Mutating a minibinder against an antibiotic biosynthesis monooxygenase from Gammaproteobacteria

Target sequence: MPVTVILQAQAKPADIENFKTYIAKCLPETRSYNGCINIDIYEDKNNKGSFIFYEYWESVNAYEAYLEYRTKQGVMEKIGSMLITPPEITYYDKVAI

Starting binder: DDVNVFENLDLLTSKEVDELRDKVIKKFKSEEDRKLLEALREKYPDPEDFFVRLIIESFKHGAKSSVYAAAYEEFAKELKPLIREKAAEKAKAQ

Computed backbone of the complex, before any changes:
Amino acid sequence: MPVTVILQAQAKPADIENFKTYIAKCLPETRSYNGCINIDIYEDKNNKGSFIFYEYWESVNAYEAYLEYRTKQGVMEKIGSMLITPPEITYYDKVAI
Amino acid sequence: DDVNVFENLDLLTSKEVDELRDKVIKKFKSEEDRKLLEALREKYPDPEDFFVRLIIESFKHGAKSSVYAAAYEEFAKELKPLIREKAAEKAKAQ
């Protein structure tokens, strides 16, 4: 069952550009990872360093497997070091309206 | 830091990792927090799976991630220096 994943993160002011550069480096592999359908990243116009990752995956299990992969690589720790607080990840169903 | 825990976890025995998990969980004053971490340990008894899940949980819940984030921080403080020490001992013995 496809799932929408919303990740919200606030980068440390000193690390905003490092965060963007690091994410851009990771994105090709993310976009080709088994079960990844789409990922777009948005920065808040009025709150620089506040990001939303708008992602679409084939299933929650596919996304969770990707998270485990990135965690074992140390990528999650690296991303976390650039954030003010831990991000929030929420799963949504698309509403047919 | 300069050490990937998951690439080097095999330098520790199962007993050493279990004792470390006990040590870190006991640092938490809140019985509720300790029960949460013990439940995670029970669900994921394998050390690698436990640490992977601990990091994921610390990353998923925003402000609610604080217990998991604090637990991993305490583990990293103990685990990374120990891994460095064991890696150095292994290299010297060869």

None of these binders has been made or tested, so every structure and binding effect is a prediction.

Step 1. If the binder carried Ser58→Asp, would it be predicted to hold the target more firmly?

Result: No, less firmly. Either side chain, on binder helix 4, only grazes target Pro86. Binder Lys64 gains a salt bridge to target Glu88, but binder Asn4 loses its hydrogen bonds to the backbone of target Lys72 and Gln73, and binder Ser65 leaves Pro86. These indirect losses may explain the decline. The starting design remains the incumbent, the best so far.

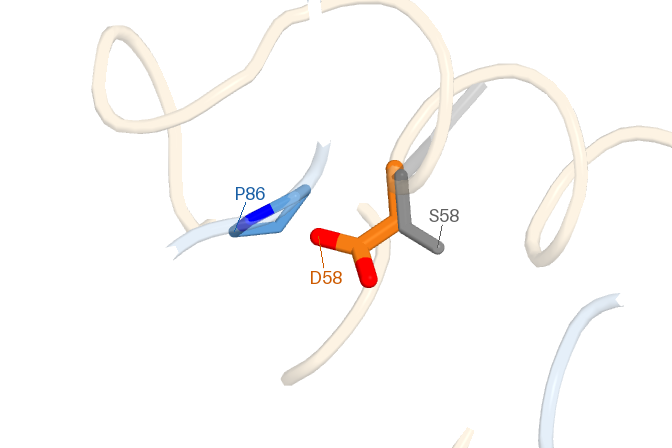
Ser58→Asp beside target Pro86, with the old side chain gray, the new one orange and the target blue. Here and below, any dashes link polar atoms that lie close in one sampled model; the discussion ignores those that don't recur across predictions.

Step 2. Might the Glu7→Ala variant be expected to bind more poorly?

Result: No, it should bind better, and it becomes the incumbent. Glu7, on binder helix 1, has no steady contact, while alanine brushes target Glu77. Binder Asn4 trades its hydrogen bonds for packing on Glu77, and the backbone of binder Val5 bonds to that residue. Removing a negative charge plausibly lets this segment approach the acidic side chain.

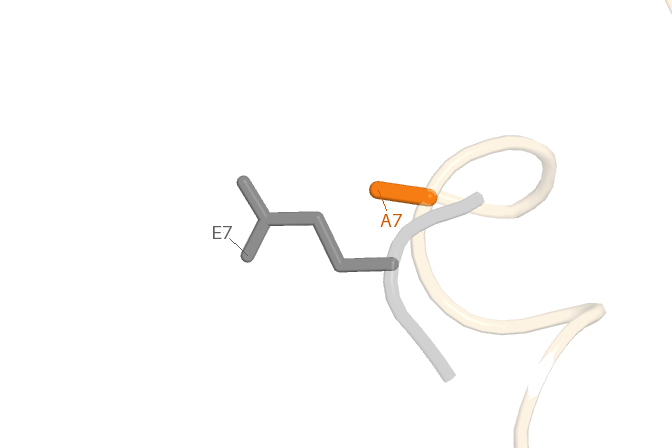
Glu7→Ala, with the old binder laid onto the new pose and no target residue close enough to draw.

Step 3. By best estimate, does Ile55→Leu strengthen, weaken or preserve binding?

Result: It weakens binding, by this estimate, and is dropped. Both isomers pack from helix 4 against target Thr71 and Glu77. The different branching may nudge neighbors: among other shifts, binder Lys60 loses its backbone hydrogen bond to Ile89 on the target's strand.

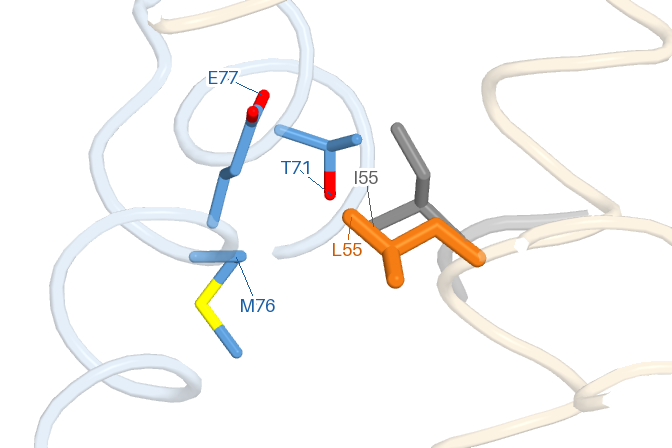
Ile55→Leu with target Thr71, Met76 and Glu77.

Step 4. With Val5→Glu and Ala7→Ser, would the modelled grip be firmer?

Result: No, much weaker, so the incumbent stays. Neither new residue touches the target steadily, and the backbones at binder positions 5 and 6 lose their bonds to target Glu77. Repulsion between Glu5 and Glu77 is a reasonable suspect, though the serine may contribute.

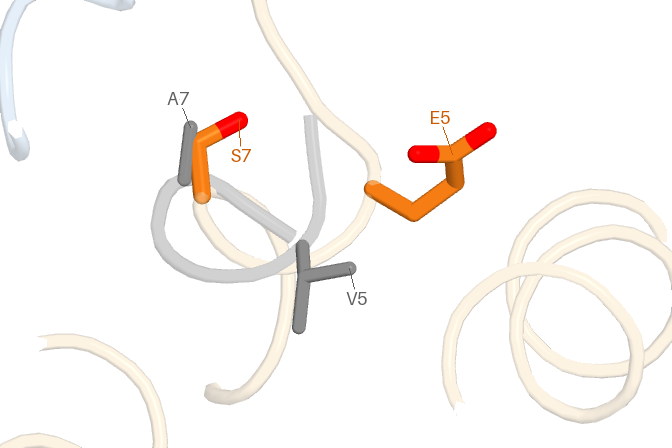
Val5→Glu and Ala7→Ser, with the old binder laid onto the new pose and no target residue within drawing range.

Step 5. Should Lys60→His, Gly62→Arg and Tyr72→Val together be expected to bind more poorly?

Result: Yes, far poorer binding is expected, and all are discarded. His60 reaches target Ile89 and Tyr91 but lacks the lysine's salt bridge to target Glu64 and backbone bond to Ile89. Arg62 loses the loop glycine's backbone bond to target Pro87. Val72, on helix 5, lacks the tyrosine's length and hydroxyl and no longer meets target Glu77. Any of these losses could matter.

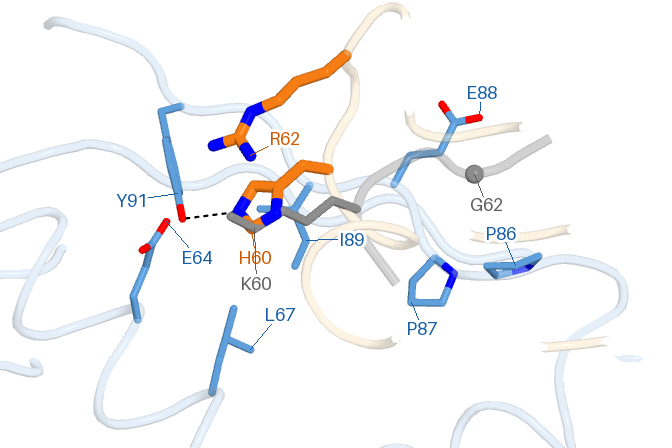
Lys60→His and Gly62→Arg near target Glu64, Pro87, Ile89 and Tyr91.

Step 6. What is the best estimate for Phe6→Ser with Glu48→Ala: stronger, weaker or unchanged binding?

Result: Stronger, by this estimate, and both join the incumbent. Ser6 gives up the ring's packing on target Lys72, keeps the backbone bond to target Glu77, and adds hydrogen bonds to Glu77 and the backbone of target Thr71. Binder Asn4 settles against target Gly74. A small hydroxyl seems to suit this polar spot, but Ala48, which like the glutamate makes no steady contact, may share the credit.

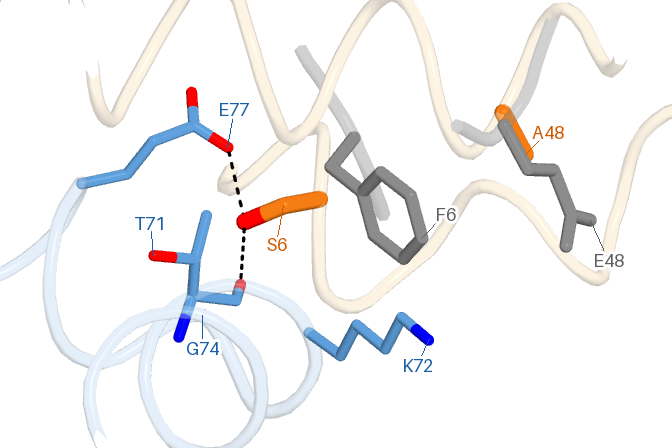
Phe6→Ser and Glu48→Ala, with target Thr71, Lys72, Gly74 and Glu77.

Step 7. Would a binder with Asn4→Lys, Val5→Lys and Phe59→Asn be predicted to hold on more firmly?

Result: No, far less firmly, and the incumbent stands. The variant has no reliable placement, so its contacts are unknown. In the incumbent, Asn4 bonds to target Gly74, Val5 bonds to target Glu77, and Phe59 on helix 4 lies against target Met76, Ile79, Pro87 and Ile89. Asparagine is probably a poor match for that greasy patch, although the lysines cannot be cleared.

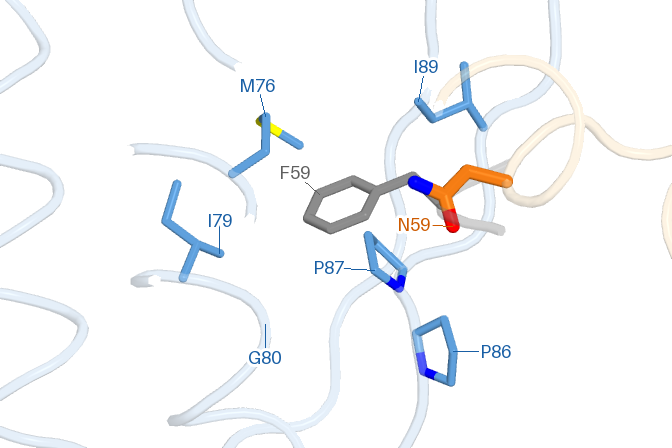
Phe59→Asn with target Met76, Ile79, Pro87 and Ile89.

Step 8. Might Ser6→Tyr, Ser58→Phe and Lys64→Arg be expected to make a poorer binder?

Result: Yes, a much poorer one is expected, and none is kept. Phe58 packs on target Pro86, and Arg64, in a binder loop, keeps the salt bridge to target Glu88. Tyr6, however, exchanges serine's extra hydrogen bonds for packing on target Lys72, and binder Asn4 leaves target Gly74. This roughly reverses step 6, suggesting, without isolating the cause, that a ring fits position 6 less well.

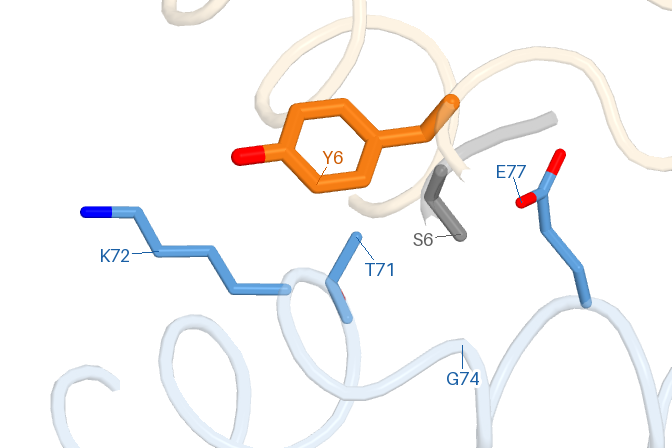
Ser6→Tyr with target Thr71, Lys72, Gly74 and Glu77.

Step 9. Is Val52→Thr estimated to strengthen, weaken or preserve binding?

Result: It roughly preserves predicted binding, and the incumbent is unchanged. Threonine has nearly valine's shape and packs from helix 4 on the same target residues, Thr71 and Lys72. Binder Arg53 loses its salt bridge to target Glu68 at little apparent cost.

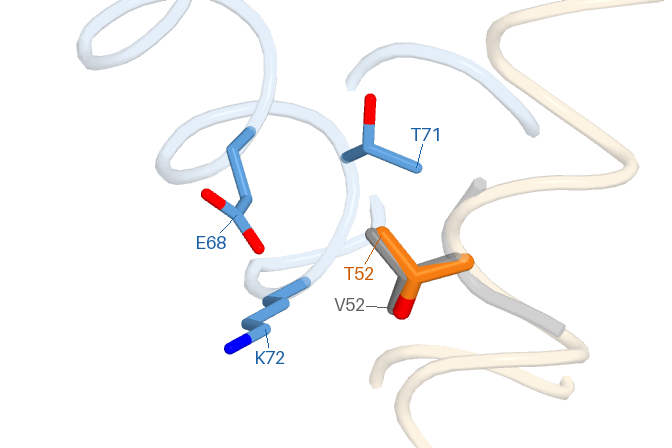
Val52→Thr with target Glu68, Thr71 and Lys72.

Step 10. With Val52→Thr, Ile55→Leu and Ser66→Pro combined, would the modelled hold be firmer?

Result: Yes, firmer, and all three are carried forward. Thr52 packs as before, Leu55 now also reaches target Met76, and binder Lys60 regains its backbone bond to target Ile89 and hydrogen-bonds to target Tyr91. Position 66 has no steady contact, but proline may stiffen the start of helix 5. Since Thr52 alone is neutral and Leu55 alone hurts an earlier incumbent, the gain may come from the proline or from the combination.

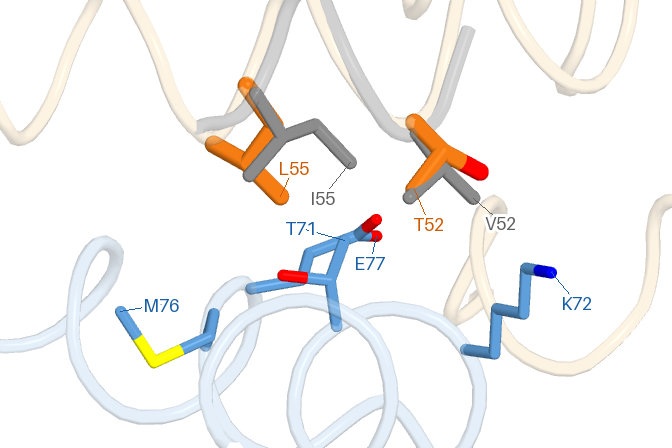
Ile55→Leu and Val52→Thr with target Thr71, Lys72, Met76 and Glu77.

Step 11. Might the Ala76→Arg variant be expected to bind more poorly?

Result: No, binding should be similar, and the incumbent stays. Arginine reaches from helix 5 to form a salt bridge with target Glu77, which alanine cannot do, while binder Ile56 slips off target Thr71. Glu77 already has several partners, so another may add little.

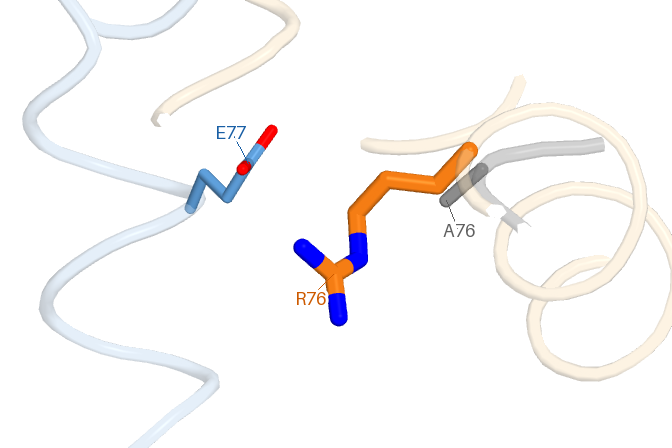
Ala76→Arg beside target Glu77.

Step 12. By best estimate, does Ala76→Arg with Lys92→Ala strengthen, weaken or preserve binding?

Result: The pair preserves it, by this estimate, and is not adopted. The salt bridge to target Glu77 reappears, again without net benefit. Position 92, near the binder's C-terminus, has no steady contact as lysine or alanine.

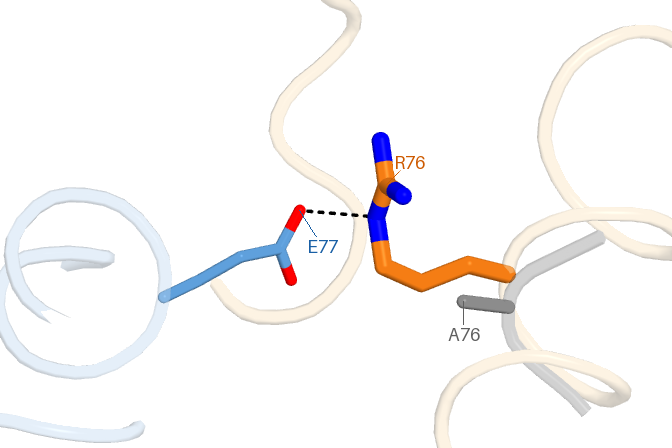
Ala76→Arg, from the paired mutations, beside target Glu77.

Step 13. Given Arg84→Glu, Glu85→Lys and Glu89→Ala, would the binder be predicted to hold more firmly?

Result: No, far less firmly, so they are rejected. These helix 5 positions make no steady target contact before or after, and the contacts do not explain the drop. Disturbed charge pairing within the binder is one possibility.

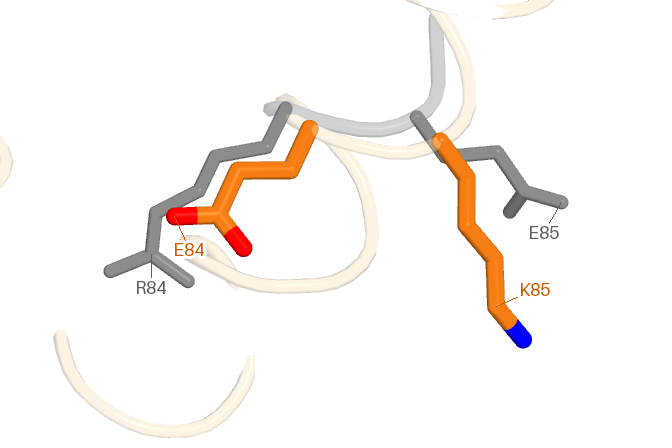
Arg84→Glu and Glu85→Lys, with the old binder laid onto the new pose and no target residue near enough to draw.

Step 14. Is poorer binding expected from Ala7→Pro, Lys60→Met and Gly62→Ala?

Result: Yes, far poorer binding is expected, and the incumbent remains. Pro7 packs on target Gln73 and Gly74, while binder Asn4 loses Gly74. Met60 packs on target Ile89 and Tyr91 but loses lysine's hydrogen bonds to both and its salt bridge to target Glu64. Ala62 loses the backbone bond to target Pro87, perhaps because the loop needs glycine's flexibility. As in step 5, positions 60 and 62 change together, so their effects cannot be separated.

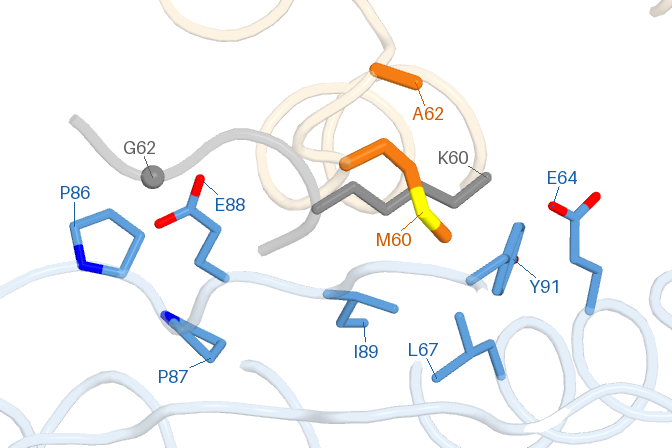
Lys60→Met and Gly62→Ala near target Glu64, Pro87, Ile89 and Tyr91.

Step 15. What is the best estimate for Asp18→Ala with Glu85→Lys: stronger, weaker or unchanged binding?

Result: About unchanged, by this estimate, and the pair is set aside. Neither position, on helices 2 and 5, steadily touches the target. Lys85 is tolerated here, suggesting that the drop in step 13 involves Arg84→Glu or Glu89→Ala.

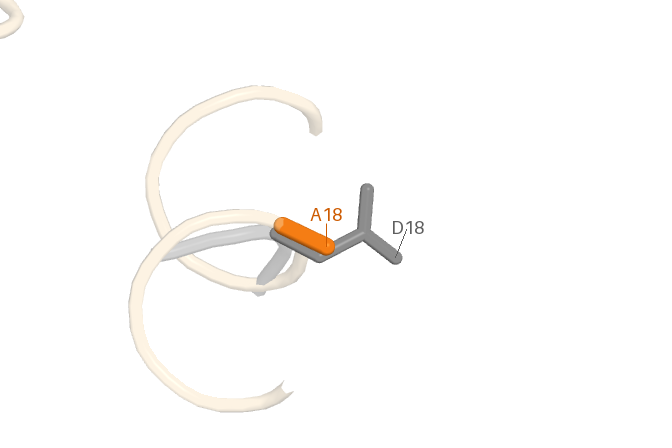
Asp18→Ala, with no target residue close enough to draw.

Step 16. Would Ser6→Gly, Phe59→Asn and His61→Phe give a firmer predicted hold?

Result: No, a much weaker one, and none is kept. Gly6 retains only the backbone bond to target Glu77. Asn59 still meets target Pro87 and the backbone of target Ile89 but abandons target Met76, Ile79 and Gly80. Phe61 gains a backbone bond to Ile89, while binder Lys60 loses its own. Both Asn59 variants fare badly, which points toward the missing ring, though neither isolates it.

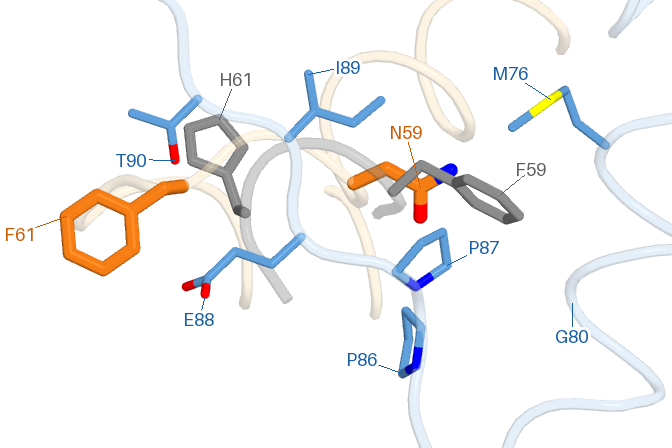
Phe59→Asn and His61→Phe near target Met76, Gly80, Pro87 and Ile89.

The best design overall is the incumbent from step 10, carrying Phe6→Ser, Glu7→Ala, Glu48→Ala, Val52→Thr, Ile55→Leu and Ser66→Pro. It is predicted to bind far better than the start, with a confidently modelled interface.

Final binder: DDVNVSANLDLLTSKEVDELRDKVIKKFKSEEDRKLLEALREKYPDPADFFTRLLIESFKHGAKSPVYAAAYEEFAKELKPLIREKAAEKAKAQ

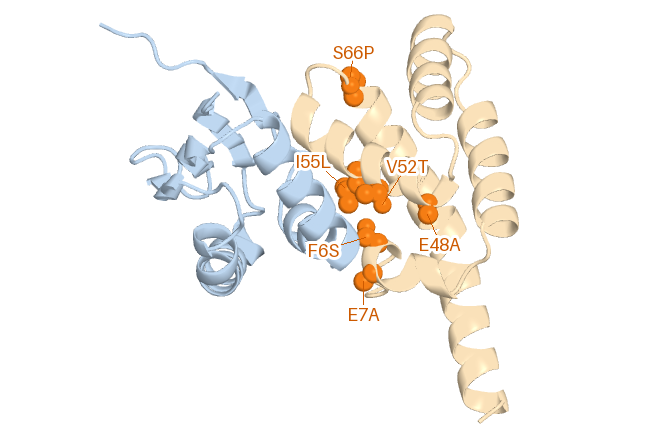
The final complex, with the target pale blue, the binder pale orange and side chains that differ from the start as orange spheres.

The predictions favor a binder whose helix 4 covers the target's helical surface with nonpolar groups: an aromatic Phe59 against Met76, Ile79 and Pro87, aliphatic residues at 55 and 56, and a compact valine or threonine at 52. Alongside, they favor keeping binder Arg53 and Lys60 positive opposite target Glu64 and Glu68, and keeping Gly62, with backbone bonds from this stretch to target Pro87 through Ile89. Around target Gly74 and Glu77, they favor binder Asn4, Val5, a small hydroxyl at 6, alanine at 7 and the hydrogen-bonding Tyr72.

They argue against acidic residues at binder positions 5 and 7 and, more tentatively because the mutations come in groups, against a ring at 6, a small polar residue at 59, or replacing Lys60 and Gly62. An extra salt bridge to target Glu77 brings no predicted gain, and even mutations away from the interface can be costly.